A nanobody against an HTH merR-type domain-containing protein

The target, an HTH merR-type domain-containing protein from Pseudomonadota: MTKQQFLTNAGVEVQTLEFWIEQQWLIPEQTATDMNFSDTDVARAHLIRDLKGDLGVNDEGIDVILHLVDQLHGLRRAFEQLQDDLQRPPSR

The starting nanobody: EVQLVESGGGLVQPGRSLTLSCAASGFPISRLLMGWYRQAPGKQRELVAAITDGGTLYADSVKGRFTISRDNAKNSIYLQMNSLRPEDTALYYCAAIRGYGPKIYWGQGTQVTVSS

Predicted starting complex, target first:
Amino acid sequence: MTKQQFLTNAGVEVQTLEFWIEQQWLIPEQTATDMNFSDTDVARAHLIRDLKGDLGVNDEGIDVILHLVDQLHGLRRAFEQLQDDLQRPPSR
Amino acid sequence: EVQLVESGGGLVQPGRSLTLSCAASGFPISRLLMGWYRQAPGKQRELVAAITDGGTLYADSVKGRFTISRDNAKNSIYLQMNSLRPEDTALYYCAAIRGYGPKIYWGQGTQVTVSS
């Protein structure tokens, strides 16, 4: 989705998005000419808003929480790759 | 942005050991999921090992023989390969994932050949 569609779907202002990208809290796909947002980026934005707004977590706490969440998701992806490799024929 | 350079590959006899290194630049490895993949000729690229702050994962075919480690100060990961077998012959790749994003950063690969 485009940046404008993302801002609408996530309910964030452009300055907030720019800050989150600078902090590496959002990492949208970037090509030479475009920045593309996924449903995963929308879900990420909702998490950051919930942490900041609903739970009152400061920026330092948000950074730690997002780092830990990314480590857990990264391990899950690696585990799924191992299971996928065991299930696939070797010819691919 | 993230760049990965592997080294340490070579030709070795079965039963011997090698250590692969992967130097990362452009981003601290403490904020990356990193791992080693390998691809033998005519075969699909497969995960060998992965490392995070929370632990390590190994493919069953290398468990007990290979050890992944990292050194945040050198911004590098390593793969200690013991008891090498001919079936370990492959091009070995360092890989990294930054955050939750879909992009996987790949090195150029380092060749490991296990032959008498």

The site is mostly helical. The binder's CDR2 and framework lie along the target helix that carries Gln71, Leu75 and Leu82, while CDR1 reaches target Gln24, Asp63 and Gly74. CDR3 meets target Arg77 and a patch where loop residues Leu26 and Ile27 adjoin Thr40, Asp41 and Arg44. Numbering is sequential along each chain and follows no antibody scheme.

All structures and changes in binding here are predicted, not measured. Each step makes substitutions in the baseline, the best binder so far.

Arg31→Met, in CDR1, gives a predicted loss. Arginine forms a salt bridge with target Asp63, which neutral methionine cannot replace. That may be the cost, although the variant cannot be placed reliably on the target.

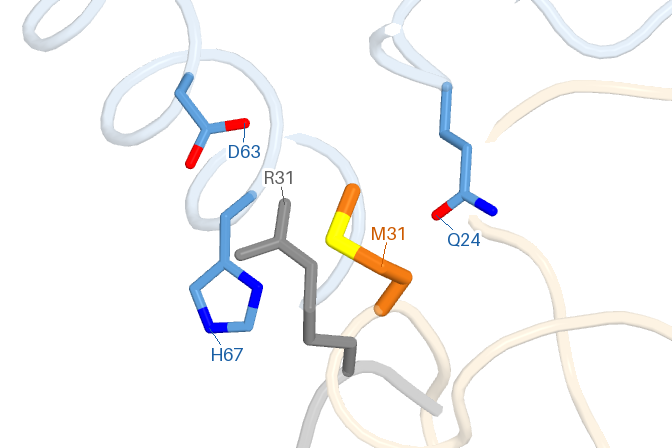
Arg31→Met, with the old side chain in gray, the new one in orange, and target Gln24, Asp63 and His67 in blue. In every panel, a dashed line is a polar contact in that particular model; the discussion ignores those that don't recur across predictions.

In CDR3, Tyr100→His brings a predicted loss. Tyrosine rests against target Leu26, Ile27, Thr40, Asp41 and Arg44, and hydrogen-bonds to Asp41 and the Ile27 backbone. The smaller histidine probably fills this space less well, but its modelled position is uncertain.

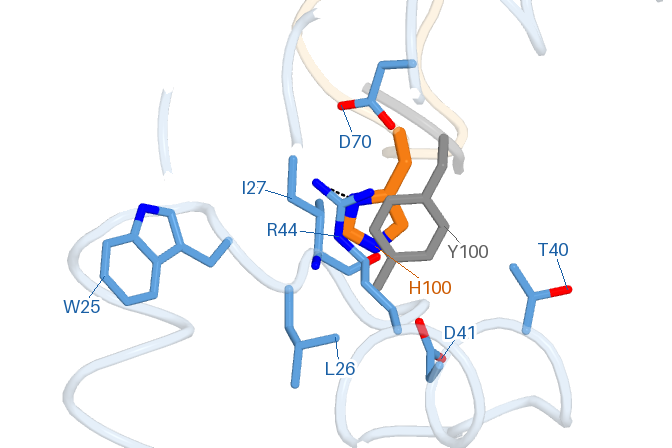
Tyr100→His among target Leu26, Ile27, Thr40, Asp41 and Arg44.

Thr52→Asn, in CDR2, yields a predicted gain and enters the baseline. Both residues lie against target Gln71 and Leu75, but asparagine adds hydrogen bonds to the side chain and backbone of Gln71. Binder Asp53 also settles against that glutamine. An amide reaches farther than threonine's hydroxyl and can both donate and accept, which plausibly suits this partner.

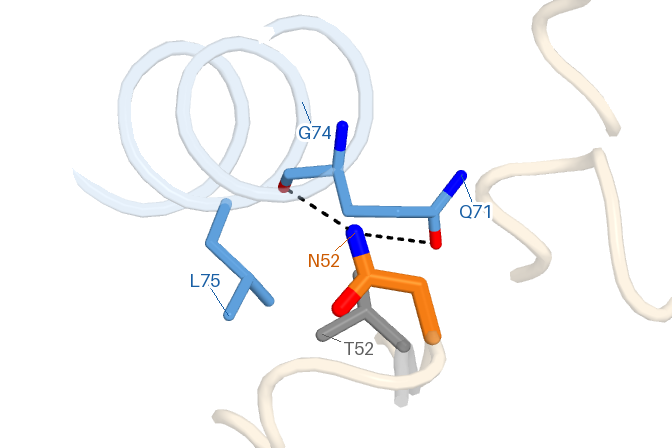
Thr52→Asn beside target Gln71, Gly74 and Leu75.

With Gly101→Trp, the result is a predicted loss. The backbone hydrogen bond to target Arg77 survives, the indole meets target Pro28 and Glu29, and binder Leu33 reaches target Leu75. These added contacts do not explain the outcome.

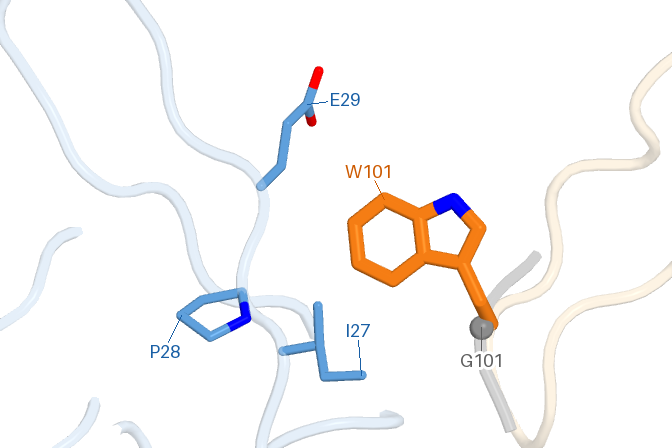
Gly101→Trp near target Ile27, Pro28 and Glu29.

Tyr100→Phe causes a large predicted loss. The variant has no dependable bound arrangement, but its only chemical difference is the missing hydroxyl. Tyrosine's hydrogen bonding to target Asp41 and the Ile27 backbone therefore seems to supply something a bare ring cannot.

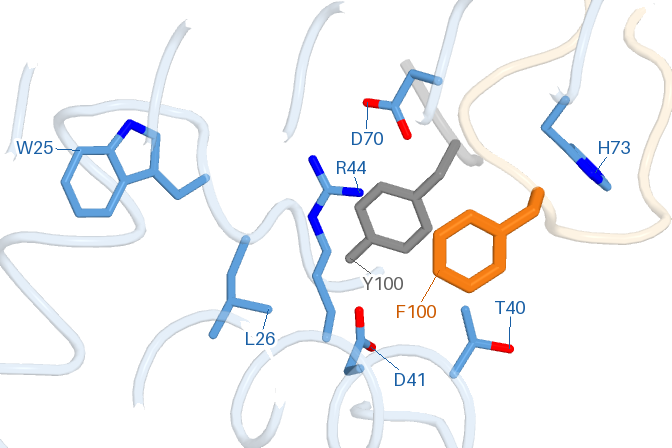
Tyr100→Phe with target Leu26, Thr40, Asp41 and Arg44.

Tyr100→His, now on the Asn52 baseline, is a predicted loss. Histidine keeps contact with target Leu26, Ile27 and Arg44, hydrogen-bonding to Arg44 and the Ile27 backbone. It gives up target Thr40 and Asp41, and binder Gly101 loses its bond to target Arg77. A polar ring appears to do part of tyrosine's job, which would explain why it costs less than phenylalanine.

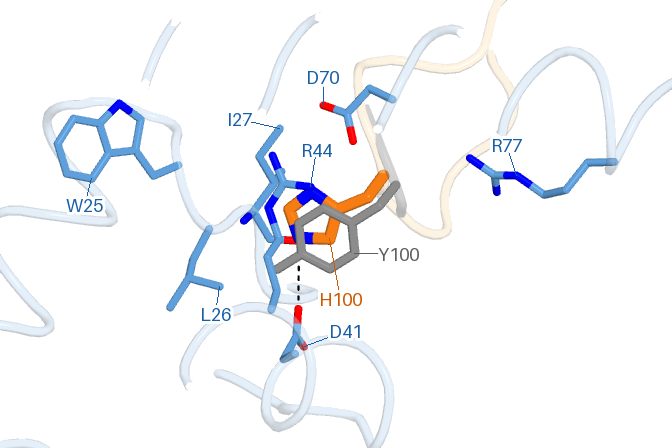
Tyr100→His with target Leu26, Ile27, Asp41, Arg44 and Arg77.

Phe27→Ala/Tyr100→Phe produces a large predicted loss. It removes both the CDR1 ring that leans on target Gln24 and the tyrosine hydroxyl, and no trustworthy complex emerges. Since Tyr100→Phe is already very costly alone, the worth of binder Phe27 remains unclear.

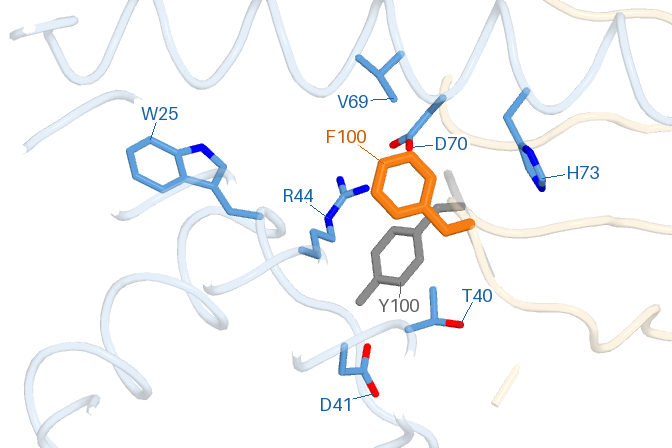
Tyr100→Phe, from the paired substitution, near target Thr40, Asp41 and Arg44.

Gly54→Leu/Gly101→Thr gives a predicted gain, and both substitutions are carried forward. Where Gly54 only grazes target Leu75, leucine lies against target Gln71 and Leu72. Thr101 keeps the backbone bond to target Arg77 and adds contact with target Ile27. Covering more nonpolar surface is a likely benefit, but this step cannot divide the credit.

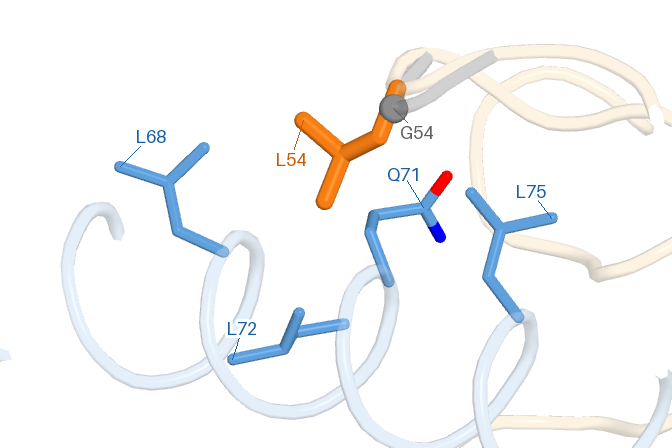
Gly54→Leu beside target Leu68, Gln71, Leu72 and Leu75.

Ile97→Asp leaves predicted binding about unchanged, so the baseline keeps isoleucine. Packing against target Arg77 gives way to a salt bridge, and the backbone of binder Gly99 bonds to the same arginine. However, binder Arg98 loses its bond to target Gln24, and binder Tyr100 and Thr101 lose packing with target Asp41 and Ile27, respectively. These effects seem to cancel.

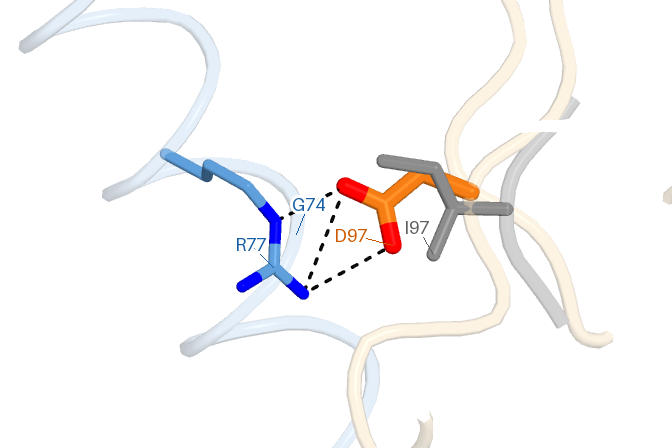
Ile97→Asp next to target Gly74 and Arg77.

Asn52→Thr/Tyr100→Gly leads to a large predicted loss. The pair removes the amide that bonds to target Gln71 and the whole side chain spanning target Ile27 and Asp41. Earlier steps suggest that both matter, though this complex is too uncertain to interpret.

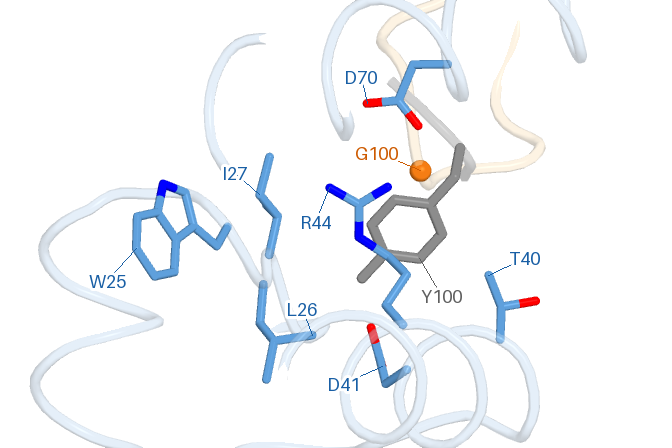
Tyr100→Gly amid target Leu26, Ile27, Asp41 and Arg44.

For Tyr100→Val, the predicted loss is large. Valine touches target His73 and makes a backbone bond to target Arg77, but retains none of tyrosine's partners. Binder Thr101 also leaves target Ile27. A short nonpolar branch presumably lacks both the reach and the polarity for this patch.

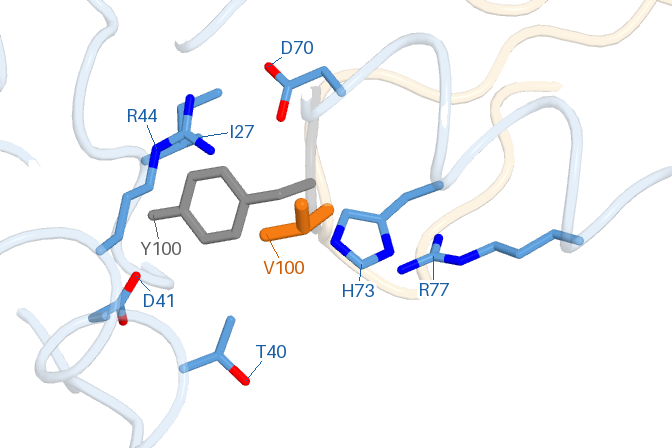
Tyr100→Val with target Ile27, Asp41, His73 and Arg77.

Leu54→Ala/Leu57→Ile registers a predicted loss. Ala54 still meets target Gln71 and Leu72 and adds Leu75, while Ile57 keeps target Leu75, Ala78 and Phe79 and adds Leu82. The contacts offer no clear cause, although a smaller or differently branched side chain may fit less snugly.

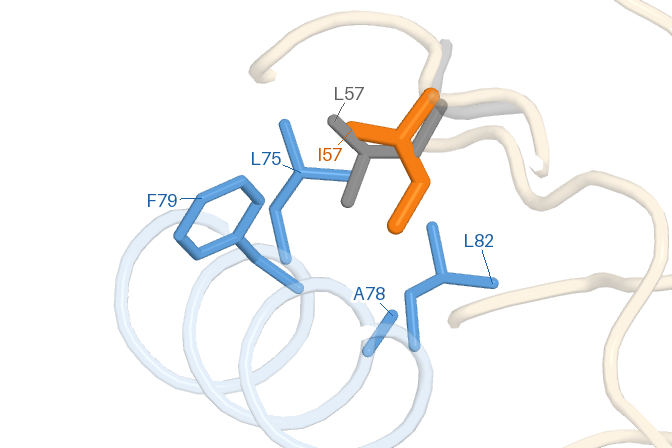
Leu57→Ile against target Leu75, Ala78, Phe79 and Leu82.

On the baseline carrying Leu54 and Thr101, Tyr100→His gives a predicted loss. Here histidine hydrogen-bonds to target Asp41 and Arg44 and touches Leu26 and Thr40, but lets go of Ile27. Its earlier placement holds Ile27 and misses Asp41, suggesting that it is too short to bridge them as tyrosine does.

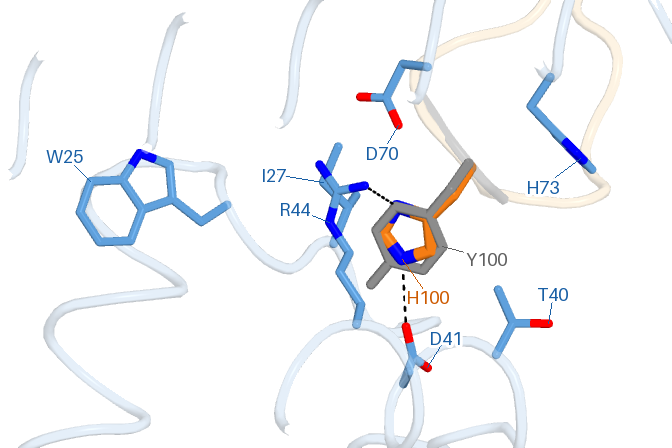
Tyr100→His near target Ile27, Thr40, Asp41 and Arg44.

Thr101→Ser makes essentially no predicted difference, and threonine stays. Serine preserves the backbone bond to target Arg77 but loses contact with target Ile27. That contact thus seems dispensable, hinting that Leu54 may be the more useful half of the earlier pair.

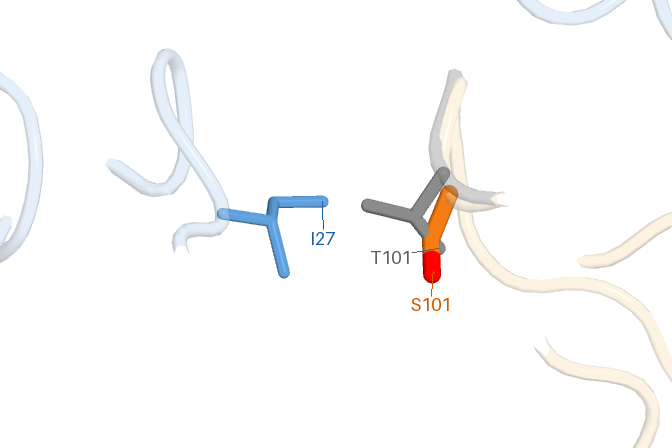
Thr101→Ser beside target Ile27.

Leu57→Tyr/Arg98→Ile incurs a large predicted loss. Tyrosine leaves leucine's seat on target Leu75, Ala78 and Phe79 and merely brushes Leu82. Ile98 stays against target Ile27 but cannot make arginine's hydrogen bond to target Gln24. Other contacts rearrange, with binder Leu47 losing its backbone bond to target Asp85. Either substitution could be responsible.

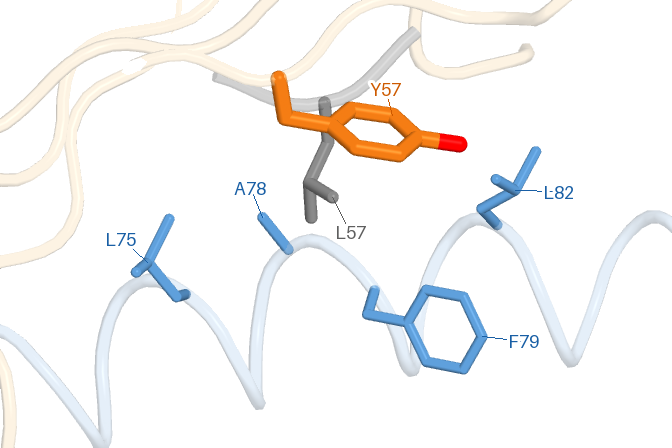
Leu57→Tyr with target Leu75, Ala78, Phe79 and Leu82.

Leu57→Trp/Pro102→Gln results in a large predicted loss. Tryptophan finds no lasting partner, while Gln102 keeps the backbone bond to target Arg77 and adds a bond to target His73. The nanobody shifts, and its Arg31 loses the salt bridge to target Asp63. Together with the previous step, this suggests that bulky rings fit poorly at position 57, though neither is tested alone.

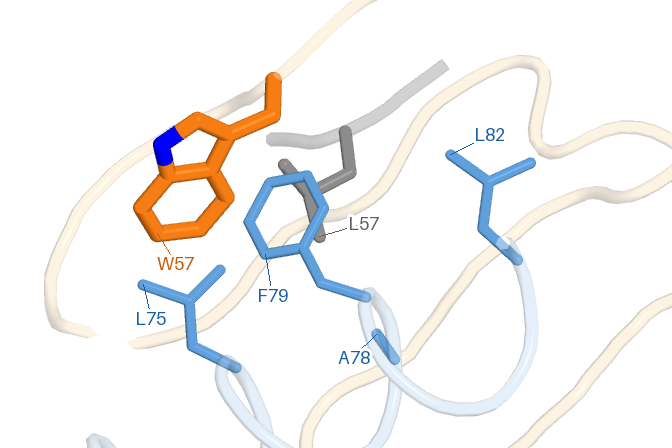
Leu57→Trp with target Leu75, Ala78, Phe79 and Leu82.

Asn52→Phe brings a predicted loss. The ring lies on target Gly74 and Leu75 but forfeits the hydrogen bond to the Gln71 backbone, and binder Leu54 parts from target Gln71 and Leu72. The position appears better served by a compact polar group that leaves room for its neighbour.

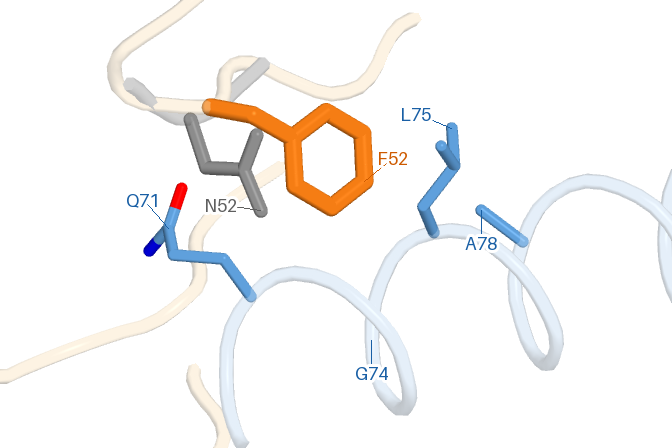
Asn52→Phe near target Gln71, Gly74, Leu75 and Ala78.

Leu33→His, in CDR1, earns a predicted gain and joins the baseline. Leucine simply rests on target Gly74, whereas histidine also hydrogen-bonds to its backbone and reaches Leu75. Glycine leaves a helix's backbone accessible, which probably suits a polar ring. Binder Leu32 and Tyr37 gain bonds to target Gln71 and Gln81, respectively, while binder Leu47 loses its bond to target Asp85, so the benefit may be distributed.

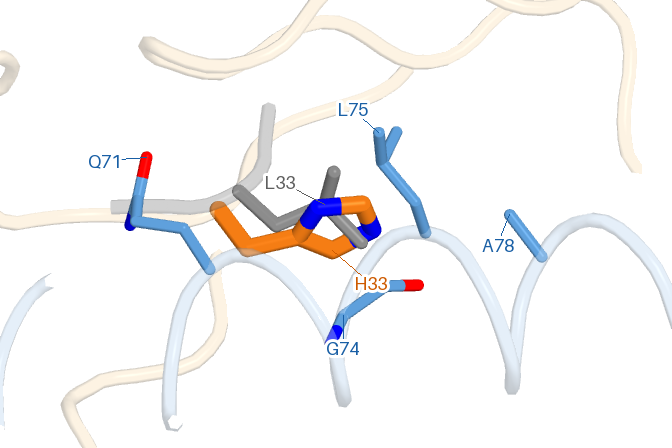
Leu33→His beside target Gln71, Gly74, Leu75 and Ala78.

His33→Leu/Ile97→Ala shows a predicted loss. The bond to target Gly74 disappears, as do those made by binder Leu32 and Tyr37, and alanine scarcely reaches target Arg77, where isoleucine rests. Binder Leu47 regains its bond to target Asp85, and binder Glu46 no longer sits close to that like charge, but this apparently does not compensate. The share due to Ala97 is unresolved.

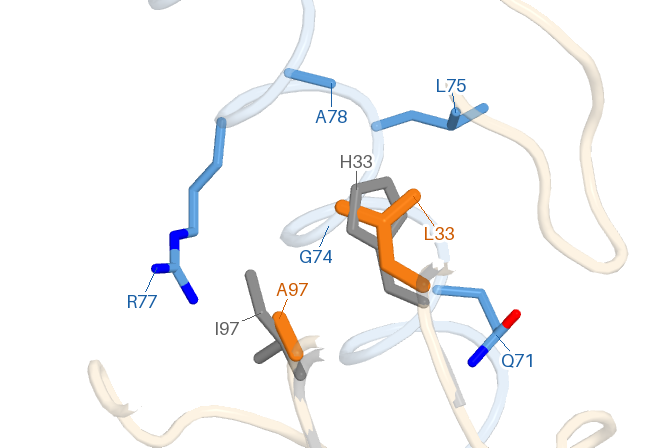
His33→Leu/Ile97→Ala with target Gln71, Gly74, Leu75 and Arg77.

The best design overall carries Leu33→His/Thr52→Asn/Gly54→Leu/Gly101→Thr, with a confidently modelled interface and a large predicted gain over the start.

Its sequence: EVQLVESGGGLVQPGRSLTLSCAASGFPISRLHMGWYRQAPGKQRELVAAINDLGTLYADSVKGRFTISRDNAKNSIYLQMNSLRPEDTALYYCAAIRGYTPKIYWGQGTQVTVSS

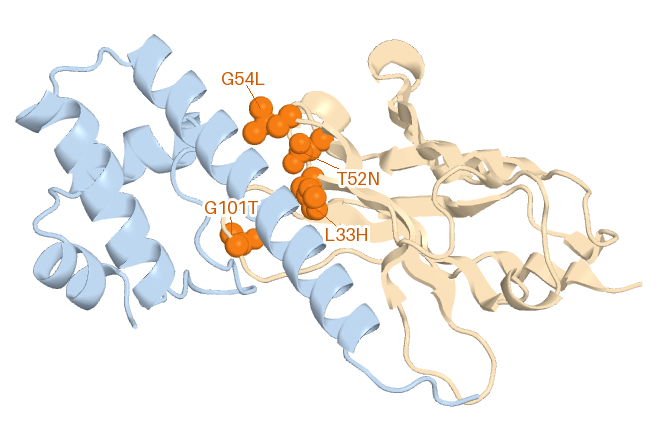
The whole final complex, with the target in pale blue, the binder in pale orange, and side chains that differ from the start as orange spheres.

Against this target, the predictions favor tyrosine at binder position 100, long and polar enough to link target Asp41 with the Ile27 backbone. Along the helix they favor binder Asn52 and His33, which hydrogen-bond to the target backbone at Gln71 and Gly74. Leucines at binder positions 54 and 57 cover the nearby nonpolar surface of target Leu72, Leu75, Ala78 and Phe79, and binder Arg31 supplies a positive charge opposite target Asp63. There is latitude at binder position 97, which accepts isoleucine or aspartate, and at 101, which accepts threonine or serine.

The predictions disfavor every tested replacement of binder Tyr100, especially those without a polar side chain, as well as methionine at 31 and large aromatic groups at 52, 101 and probably 57. Added contact alone is a poor guide: the favored side chains add hydrogen bonds or modest packing while leaving the main anchors in place.